A lone phenylalanine, the only aromatic residue in the chain, sits among the leucines, alanines and charged side chains of this helical site. The target is subunit H of the V-type ATP synthase from a Candidatus Bathyarchaeota archaeon, and the binder is an 80-residue miniprotein that meets it with two helices.

Target sequence: MERVLSMGERLQRLLDDAETRADEIVAEAQRKADEMVSKAKADAERRRNMAQRGSGIDELIREAEEKAKVEAEKSLEDNKKKAEALKKFPEDKMQAALELVLKEVLPQ

Starting binder: SSSSSSSAEEKIKESNEEVKEPFEEALELMKEIAELFEETKKAYEENGLSEEDKENLLKAEEKLLDIFEAMFEFSFSVLQ

The predicted pose of the binder on its target:
């Protein structure tokens, strides 16, 4: 037997689902960051092993550090853009929701 | 010489948390609006609803749902 959700239950589920989905998206972003760091460590270790055959250890370390710095700067800039976009969250739509509640359903 | 990559790891972790902050603020406002709406529904139900009041309440809920869905669709497109 199928249950018919009331409108209030739909609103509550929407809010709960949105919170859950946002947590999942941020958790995945963290997992990708951890993977990026793990790969950089593996690359650095591989280059360290190759450098033990020669005298270029300092240059390999500098190259690995610069690569990691560039990748980190890109990730930070991307996150800055996301945060700025979310701060500009549509104020008109939020205002419309508030006005709807205050104007059409509240007693005067 | 891996300490610089460890420091970068910390900064990325912090920035991921900072991305979530404006979303959490918007979500909290939406929850407050939803609570106010539910309180309004309960007050109407306690005072007796005419058929016109029931219809107006239903229309308001549908509009509120549409607005929240649009805002979440925008937010997820940014977060992904």
């Amino acid at each position: 037997m199928e249950r018919v959700l009331s409108m209030g239950e739909r609103l509550q589920r929407l809010l709960d689902d949105a919170e859950t989905r946002a947590d999942e998206i941020v958790a995945e972003a963290q997992r990708k960051a951890d993977e990026m760091v793990s790969k950089a460590k593996a690359d650095a270790e591989r280059r360290r092993n190759m450098a033990q055959r020669g005298s270029g250890i300092d240059e390999l370390i500098r190259e690995a550090e610069e690569k990691a710095k560039v990748e980190a700067e890109k990730s930070l800039e991307d996150n800055k853009k996301k945060a700025e976009a979310l701060k500009k969250f549509p104020e008109d739509k939020m205002q419309a929701a508030l006005e709807l509640v205050l104007k059409e359903v509240l007693p005067q | 010489s891996s300490s610089s990559s460890s420091s970068a790891e910390e900064k990325i972790k912090e920035s991921n948390e900072e991305v979530k902050e404006p979303f959490e603020e918007a979500l909290e406002l939406m929850k407050e609006i939803a609570e106010l709406f539910e309180e309004t529904k309960k007050a109407y139900e306690e005072n007796g609803l005419s058929e016109e009041d029931k219809e107006n309440l239903l229309k308001a809920e549908e509009k509120l749902l549409d607005i929240f869905e649009a805002m979440f669709e925008f937010s997820f497109s940014v977060l992904q």

All structures and effects described here are computed from predicted complexes, and none is measured. Each variant is compared with the template, meaning the best design so far, which at first is the starting binder.

Lys31→Tyr + Glu61→Phe + Ala70→Tyr is predicted to be strongly deleterious. In the template, binder Lys31 forms a salt bridge with target Glu19, Glu61 lies against target Met7, and Ala70 just reaches target Lys93. The variant cannot be placed reliably, so its contacts are unknown. Losing the charge pair and adding aromatic bulk could both cost something, but no single substitution can be blamed.

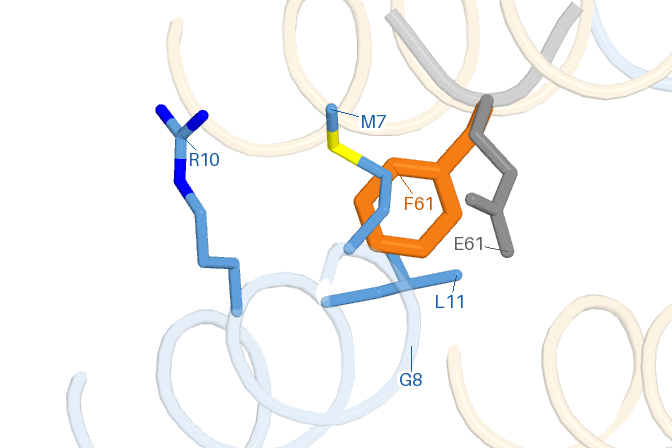
Glu61→Phe, laid onto the template's pose near target Met7, Gly8, Arg10 and Leu11, with the old side chain in gray, the new one in orange and target residues in blue. These views use one predicted model apiece and draw its polar contacts as dashes; the description keeps to bonds found in a majority of the models.

With Ala34→Met, the modelled interface deteriorates. Binder Ala34, on the first helix, rests against target Leu11, which the binder's Leu64, Leu65 and Phe68 also touch. The variant's binding mode is uncertain, but a reasonable inference is that this crowded spot has room for a methyl group and little more.

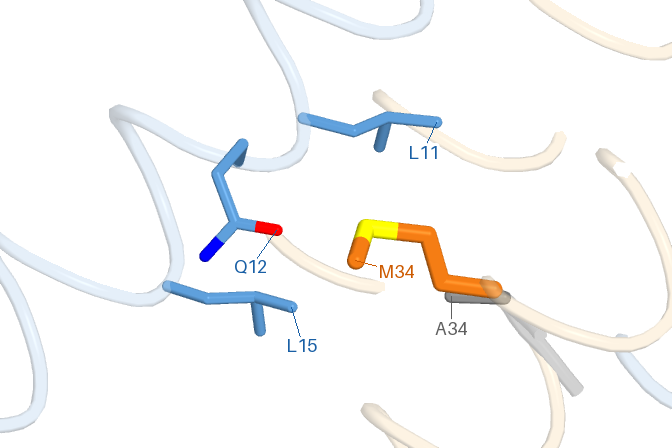
Ala34→Met with target Leu11, Gln12 and Leu15.

Val19→Arg + Tyr44→Glu + Glu62→Gln is predicted to destabilize the complex severely. Binder Val19 sits against target Asn79 and Lys82, Tyr44 hydrogen-bonds to the backbone of target Val105, and Glu62 touches target Met7. An arginine beside that lysine might be repelled, though with three changes and no trustworthy placement this is only a guess.

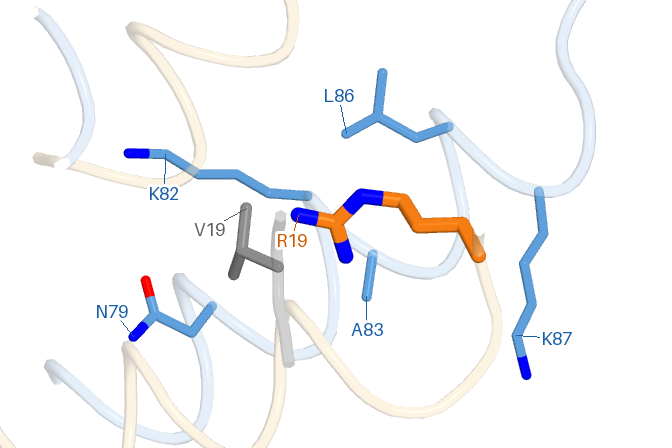
Val19→Arg, laid onto the template's pose, with target Asn79, Lys82, Ala83, Leu86 and Lys87.

Leu65→Phe + Ser75→Trp + Phe76→Val is computed to be highly unfavorable. All three lie on the binder's second helix: Leu65 meets target Arg10, Leu11 and Leu14, Ser75 grazes target Leu86 and Phe89, and Phe76 covers target Ala18, Arg21, Ala22 and Ile25. No dependable complex emerges. Valine could hardly cover what that ring does, and tryptophan may not fit the serine's space, but their effects cannot be separated.

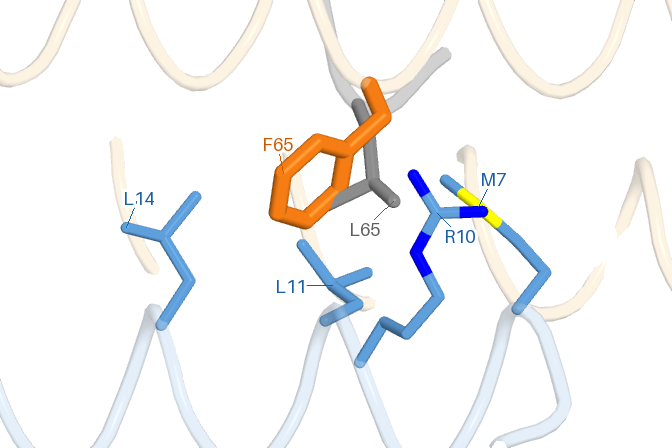
Leu65→Phe with target Met7, Arg10, Leu11 and Leu14.

Lys13→Glu is predicted to be neutral, and the template stays. Binder Lys13 leans on target Gln30, whereas the glutamate only brushes it, and binder Ile33 loses its contact with target Leu98. That a charge reversal matters so little suggests the position contributes little.

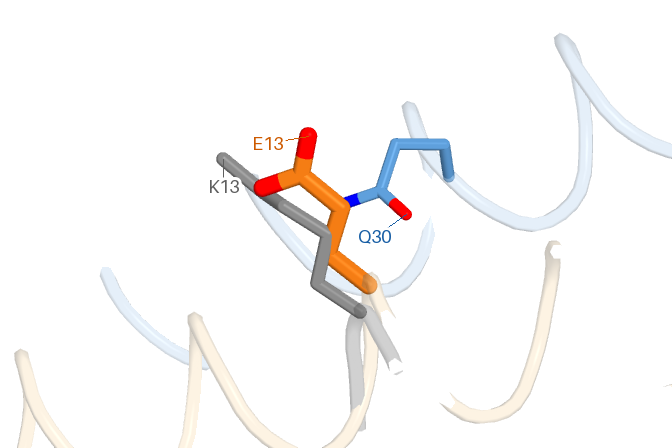
Lys13→Glu beside target Gln30.

Ser15→Tyr, by contrast, is predicted to be very damaging. Binder Ser15 fits against target Asn79 and hydrogen-bonds to it. Tyrosine keeps a hydroxyl but holds it much farther from the backbone, so it probably loses the bond and crowds the helices apart. The model is too uncertain to confirm this.

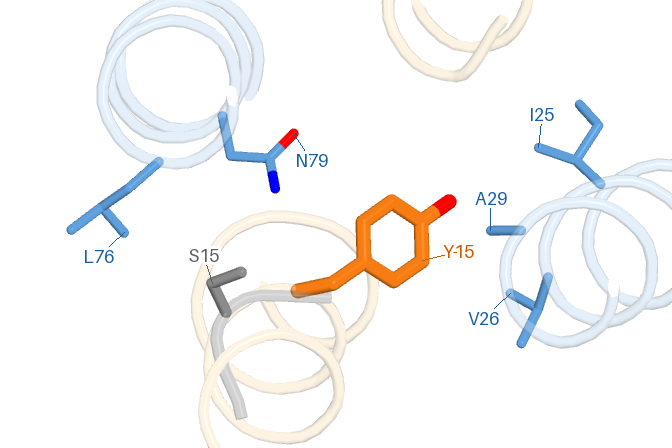
Ser15→Tyr with target Ile25, Val26, Ala29, Leu76 and Asn79.

Tyr44→Met leaves the modelled interface about as good as before and is not kept. The hydrogen bond to the backbone of target Val105 gives way to a contact with target Glu104. Elsewhere, binder Glu17 and the backbone of Lys13 gain hydrogen bonds to target Gln30, while binder Leu65 leaves target Leu14. The tyrosine's bond appears dispensable, or at least easily compensated.

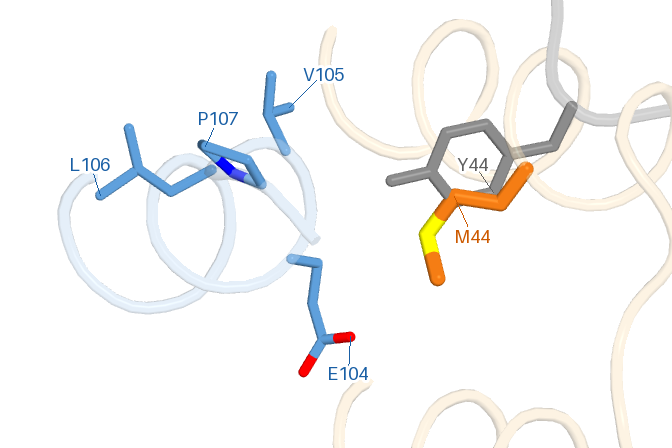
Tyr44→Met with target Glu104, Val105, Leu106 and Pro107.

Ala8→Val + Lys63→Ile + Val78→Pro is predicted to be strongly deleterious. Binder Ala8 only skims target Ala72, but Lys63 lies along target Leu100 and pairs with Glu104, and Val78 contacts target Lys82, Ala85 and Leu86. Isoleucine cannot form that salt bridge, and proline, lacking a backbone NH, may distort the end of the second helix. Either could explain why the variant finds no convincing position.

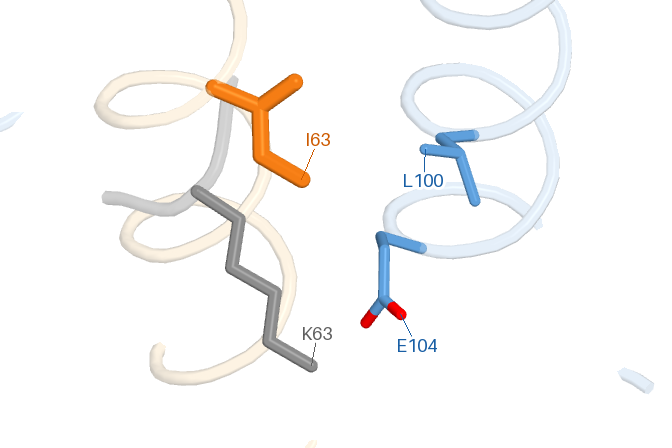
Lys63→Ile with target Leu100 and Glu104.

The modelled interface deteriorates sharply with Leu79→Ser. Binder Leu79, at the end of the second helix, touches target Ile25 and Leu86 and makes a backbone hydrogen bond to target Lys82. It thus links two target segments that are far apart in sequence. The variant's placement is unreliable, but serine is presumably too short and polar to fill this greasy space.

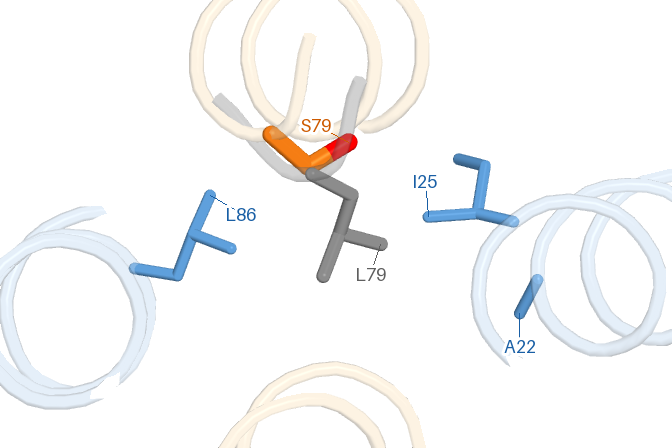
Leu79→Ser with target Ala22, Ile25 and Leu86.

Ile12→Met + Lys13→Ile + Glu18→Gln is predicted to be tolerated, with no gain to carry forward. Binder Met12 keeps target Ser75 and trades Ala72 for Met36. Ile13 makes only glancing contact with target Gln30, Ala33 and Asp34, and Gln18 stays as marginal to target Ala83 as the glutamate is. Binder Tyr44 gains a bond to the backbone of target Glu104, and Val78 loses target Ala85. This stretch of the first helix seems to accept some rearrangement.

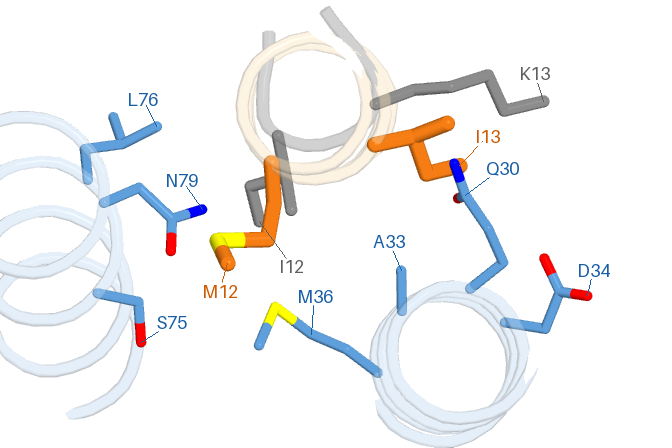
Ile12→Met and Lys13→Ile with target Gln30, Ala33, Asp34, Met36, Ser75, Leu76 and Asn79.

Tyr44→Leu + Phe72→Tyr + Leu79→Asn is computed to be very unfavorable, and its binding mode is unresolved. Leucine removes the hydrogen bond at binder position 44, though methionine does so harmlessly. The likelier culprits are the hydroxyl added to binder Phe72, which sits on target Leu14, Leu15 and Ala18, and the polar asparagine at binder position 79, echoing the serine result. Neither is tested alone.

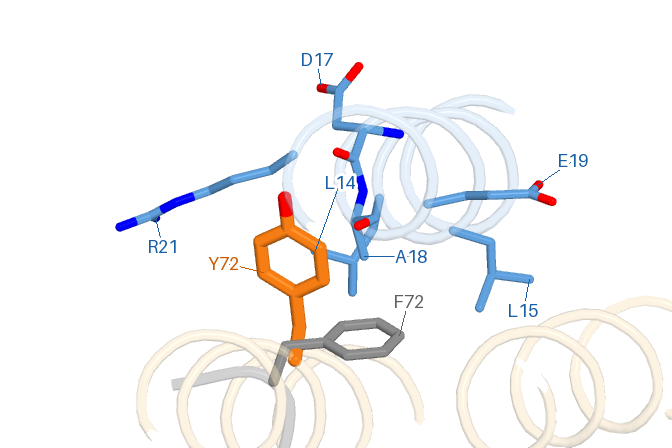
Phe72→Tyr, laid onto the template's pose, with target Leu14, Leu15, Asp17, Ala18, Glu19 and Arg21.

Thr40→Val is computed to make no real difference, so threonine remains. The similarly shaped valine keeps the contact with target Val105 and adds Glu104, whose backbone also gains a bond from binder Tyr44. Shape probably matters more here than the hydroxyl.

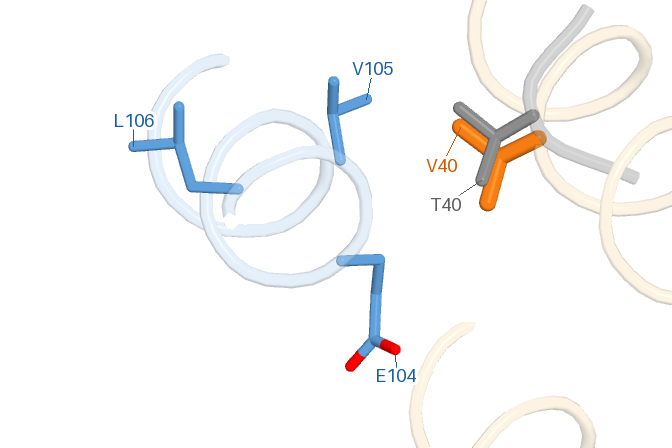
Thr40→Val with target Glu104, Val105 and Leu106.

Leu79→Met is predicted to stabilize the complex substantially, and this variant becomes the template. Methionine retains target Ile25 and Leu86 and the backbone bond to Lys82, and also reaches target Ala22. Its longer, flexible nonpolar chain plausibly fills the space better than leucine, consistent with the poor showing of serine and asparagine. Binder Met30 gains target Leu15, while Lys11 loses target Leu76. The hydrogen bonds to target Gln30 seen with Tyr44→Met reappear, but since that variant is neutral they are unlikely to explain the gain.

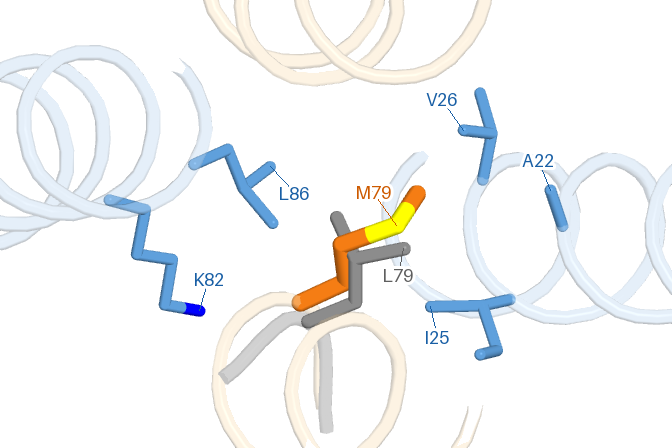
Leu79→Met with target Ala22, Ile25, Val26, Lys82 and Leu86.

On this new template, Met71→Ile is predicted to be beneficial and is carried forward. Binder Met71 contacts target Phe89, Pro90 and Lys93, and isoleucine keeps only Pro90 and Lys93. Nearby, binder Ala70 now meets target Lys93, and farther off Leu36 and Thr40 gain target Val105 and Glu104, respectively. Binder Lys13 loses target Gln30, and Met30 loses target Leu15. The local contacts do not explain the improvement, though a more compact side chain may let the helices settle differently.

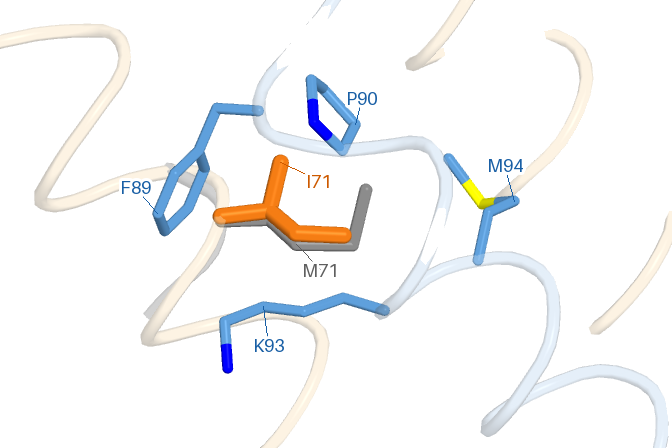
Met71→Ile with target Phe89, Pro90, Lys93 and Met94.

With Ala60→Ile + Leu65→Tyr + Ala70→Glu, the modelled interface improves, and all three enter the template. Binder Ile60 keeps target Glu104 but loses Leu100. Tyr65 extends the leucine's contacts with target Arg10 and Leu11 to Met7 and Leu14, and Glu70 forms a salt bridge with target Lys93. Binder Asn56 gains a hydrogen bond to target Glu104, while Tyr44 loses its bond to that residue's backbone. Binder Ile67 and Glu69 also lose target Ala96 and Leu14, respectively.

Broader coverage and the charge pair are both plausible causes, but the credit belongs to the set. Since a ring can fit at binder position 65, the earlier Leu65→Phe variant may owe its result to its other substitutions.

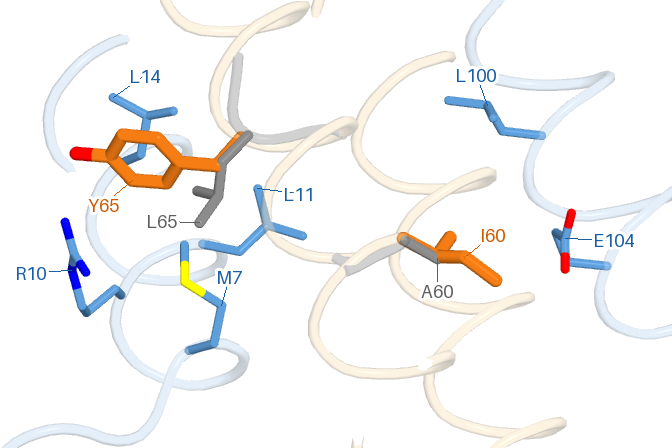
Leu65→Tyr and Ala60→Ile with target Met7, Arg10, Leu11, Leu14, Leu100 and Glu104.

Ser2→Asn is predicted to be neutral and is not adopted. Binder Ser2, near the N-terminus, has no consistent contact with the target, and asparagine only grazes target Lys41. Binder Lys54 also picks up target Met1, but these peripheral contacts seem to add little.

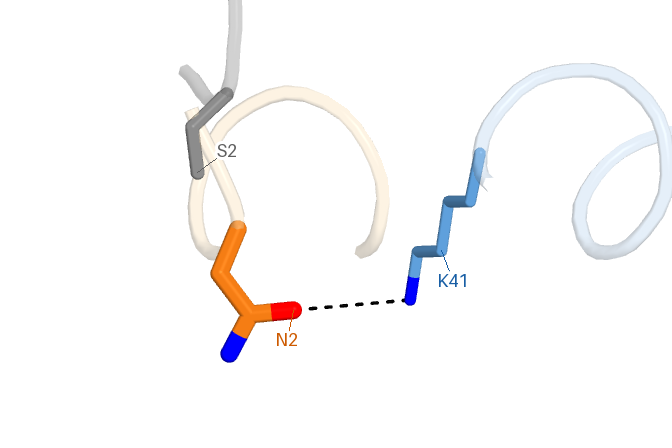
Ser2→Asn near target Lys41.

The best design overall therefore carries Ala60→Ile + Leu65→Tyr + Ala70→Glu + Met71→Ile + Leu79→Met, all on the second helix. Its interface is confidently modelled and predicted to be far better than that of the starting binder.

Final binder: SSSSSSSAEEKIKESNEEVKEPFEEALELMKEIAELFEETKKAYEENGLSEEDKENLLKIEEKLYDIFEEIFEFSFSVMQ

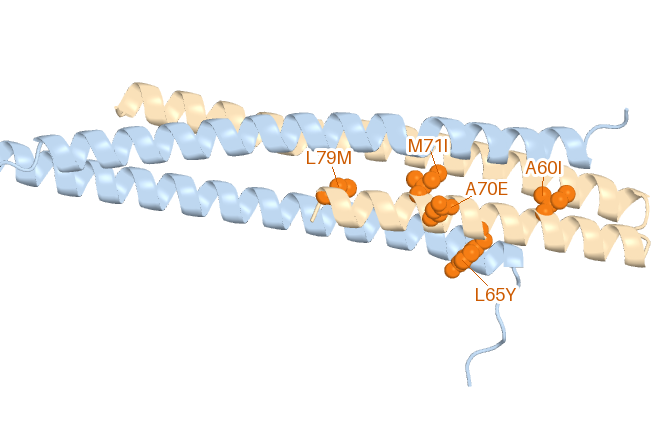
The whole final complex, with the target in pale blue, the binder in pale orange and the side chains that differ from the start as orange spheres.

For this target, the predictions favor a binder that covers the nonpolar faces of several helical segments at once. The clearest preference is at binder position 79, for a long, flexible hydrophobic side chain between target Ala22 and Leu86. Binder Phe68, Phe72 and Phe76 cover the stretch from target Leu11 to Ile25, while Ile33, Leu36, Phe37, Leu64 and Ile67 cover the one from target Lys93 to Val101, although none of these is tested alone. Isoleucine is favored over methionine at binder position 71. Tyrosine at 65 and a glutamate at 70 facing target Lys93 are favored as a set with isoleucine at 60.

The models also favor keeping binder positions 15 and 34 small, with serine bonding to target Asn79 and alanine against target Leu11. They argue against bulk at those two spots and a short polar residue at 79. More tentatively, they discourage proline at 78, shrinking Phe76, adding a hydroxyl to Phe72, and removing the lysines that face target Glu19 and Glu104. Binder positions 2, 13, 40 and 44 each accept a substitution with little predicted effect, so they look like the places with most freedom.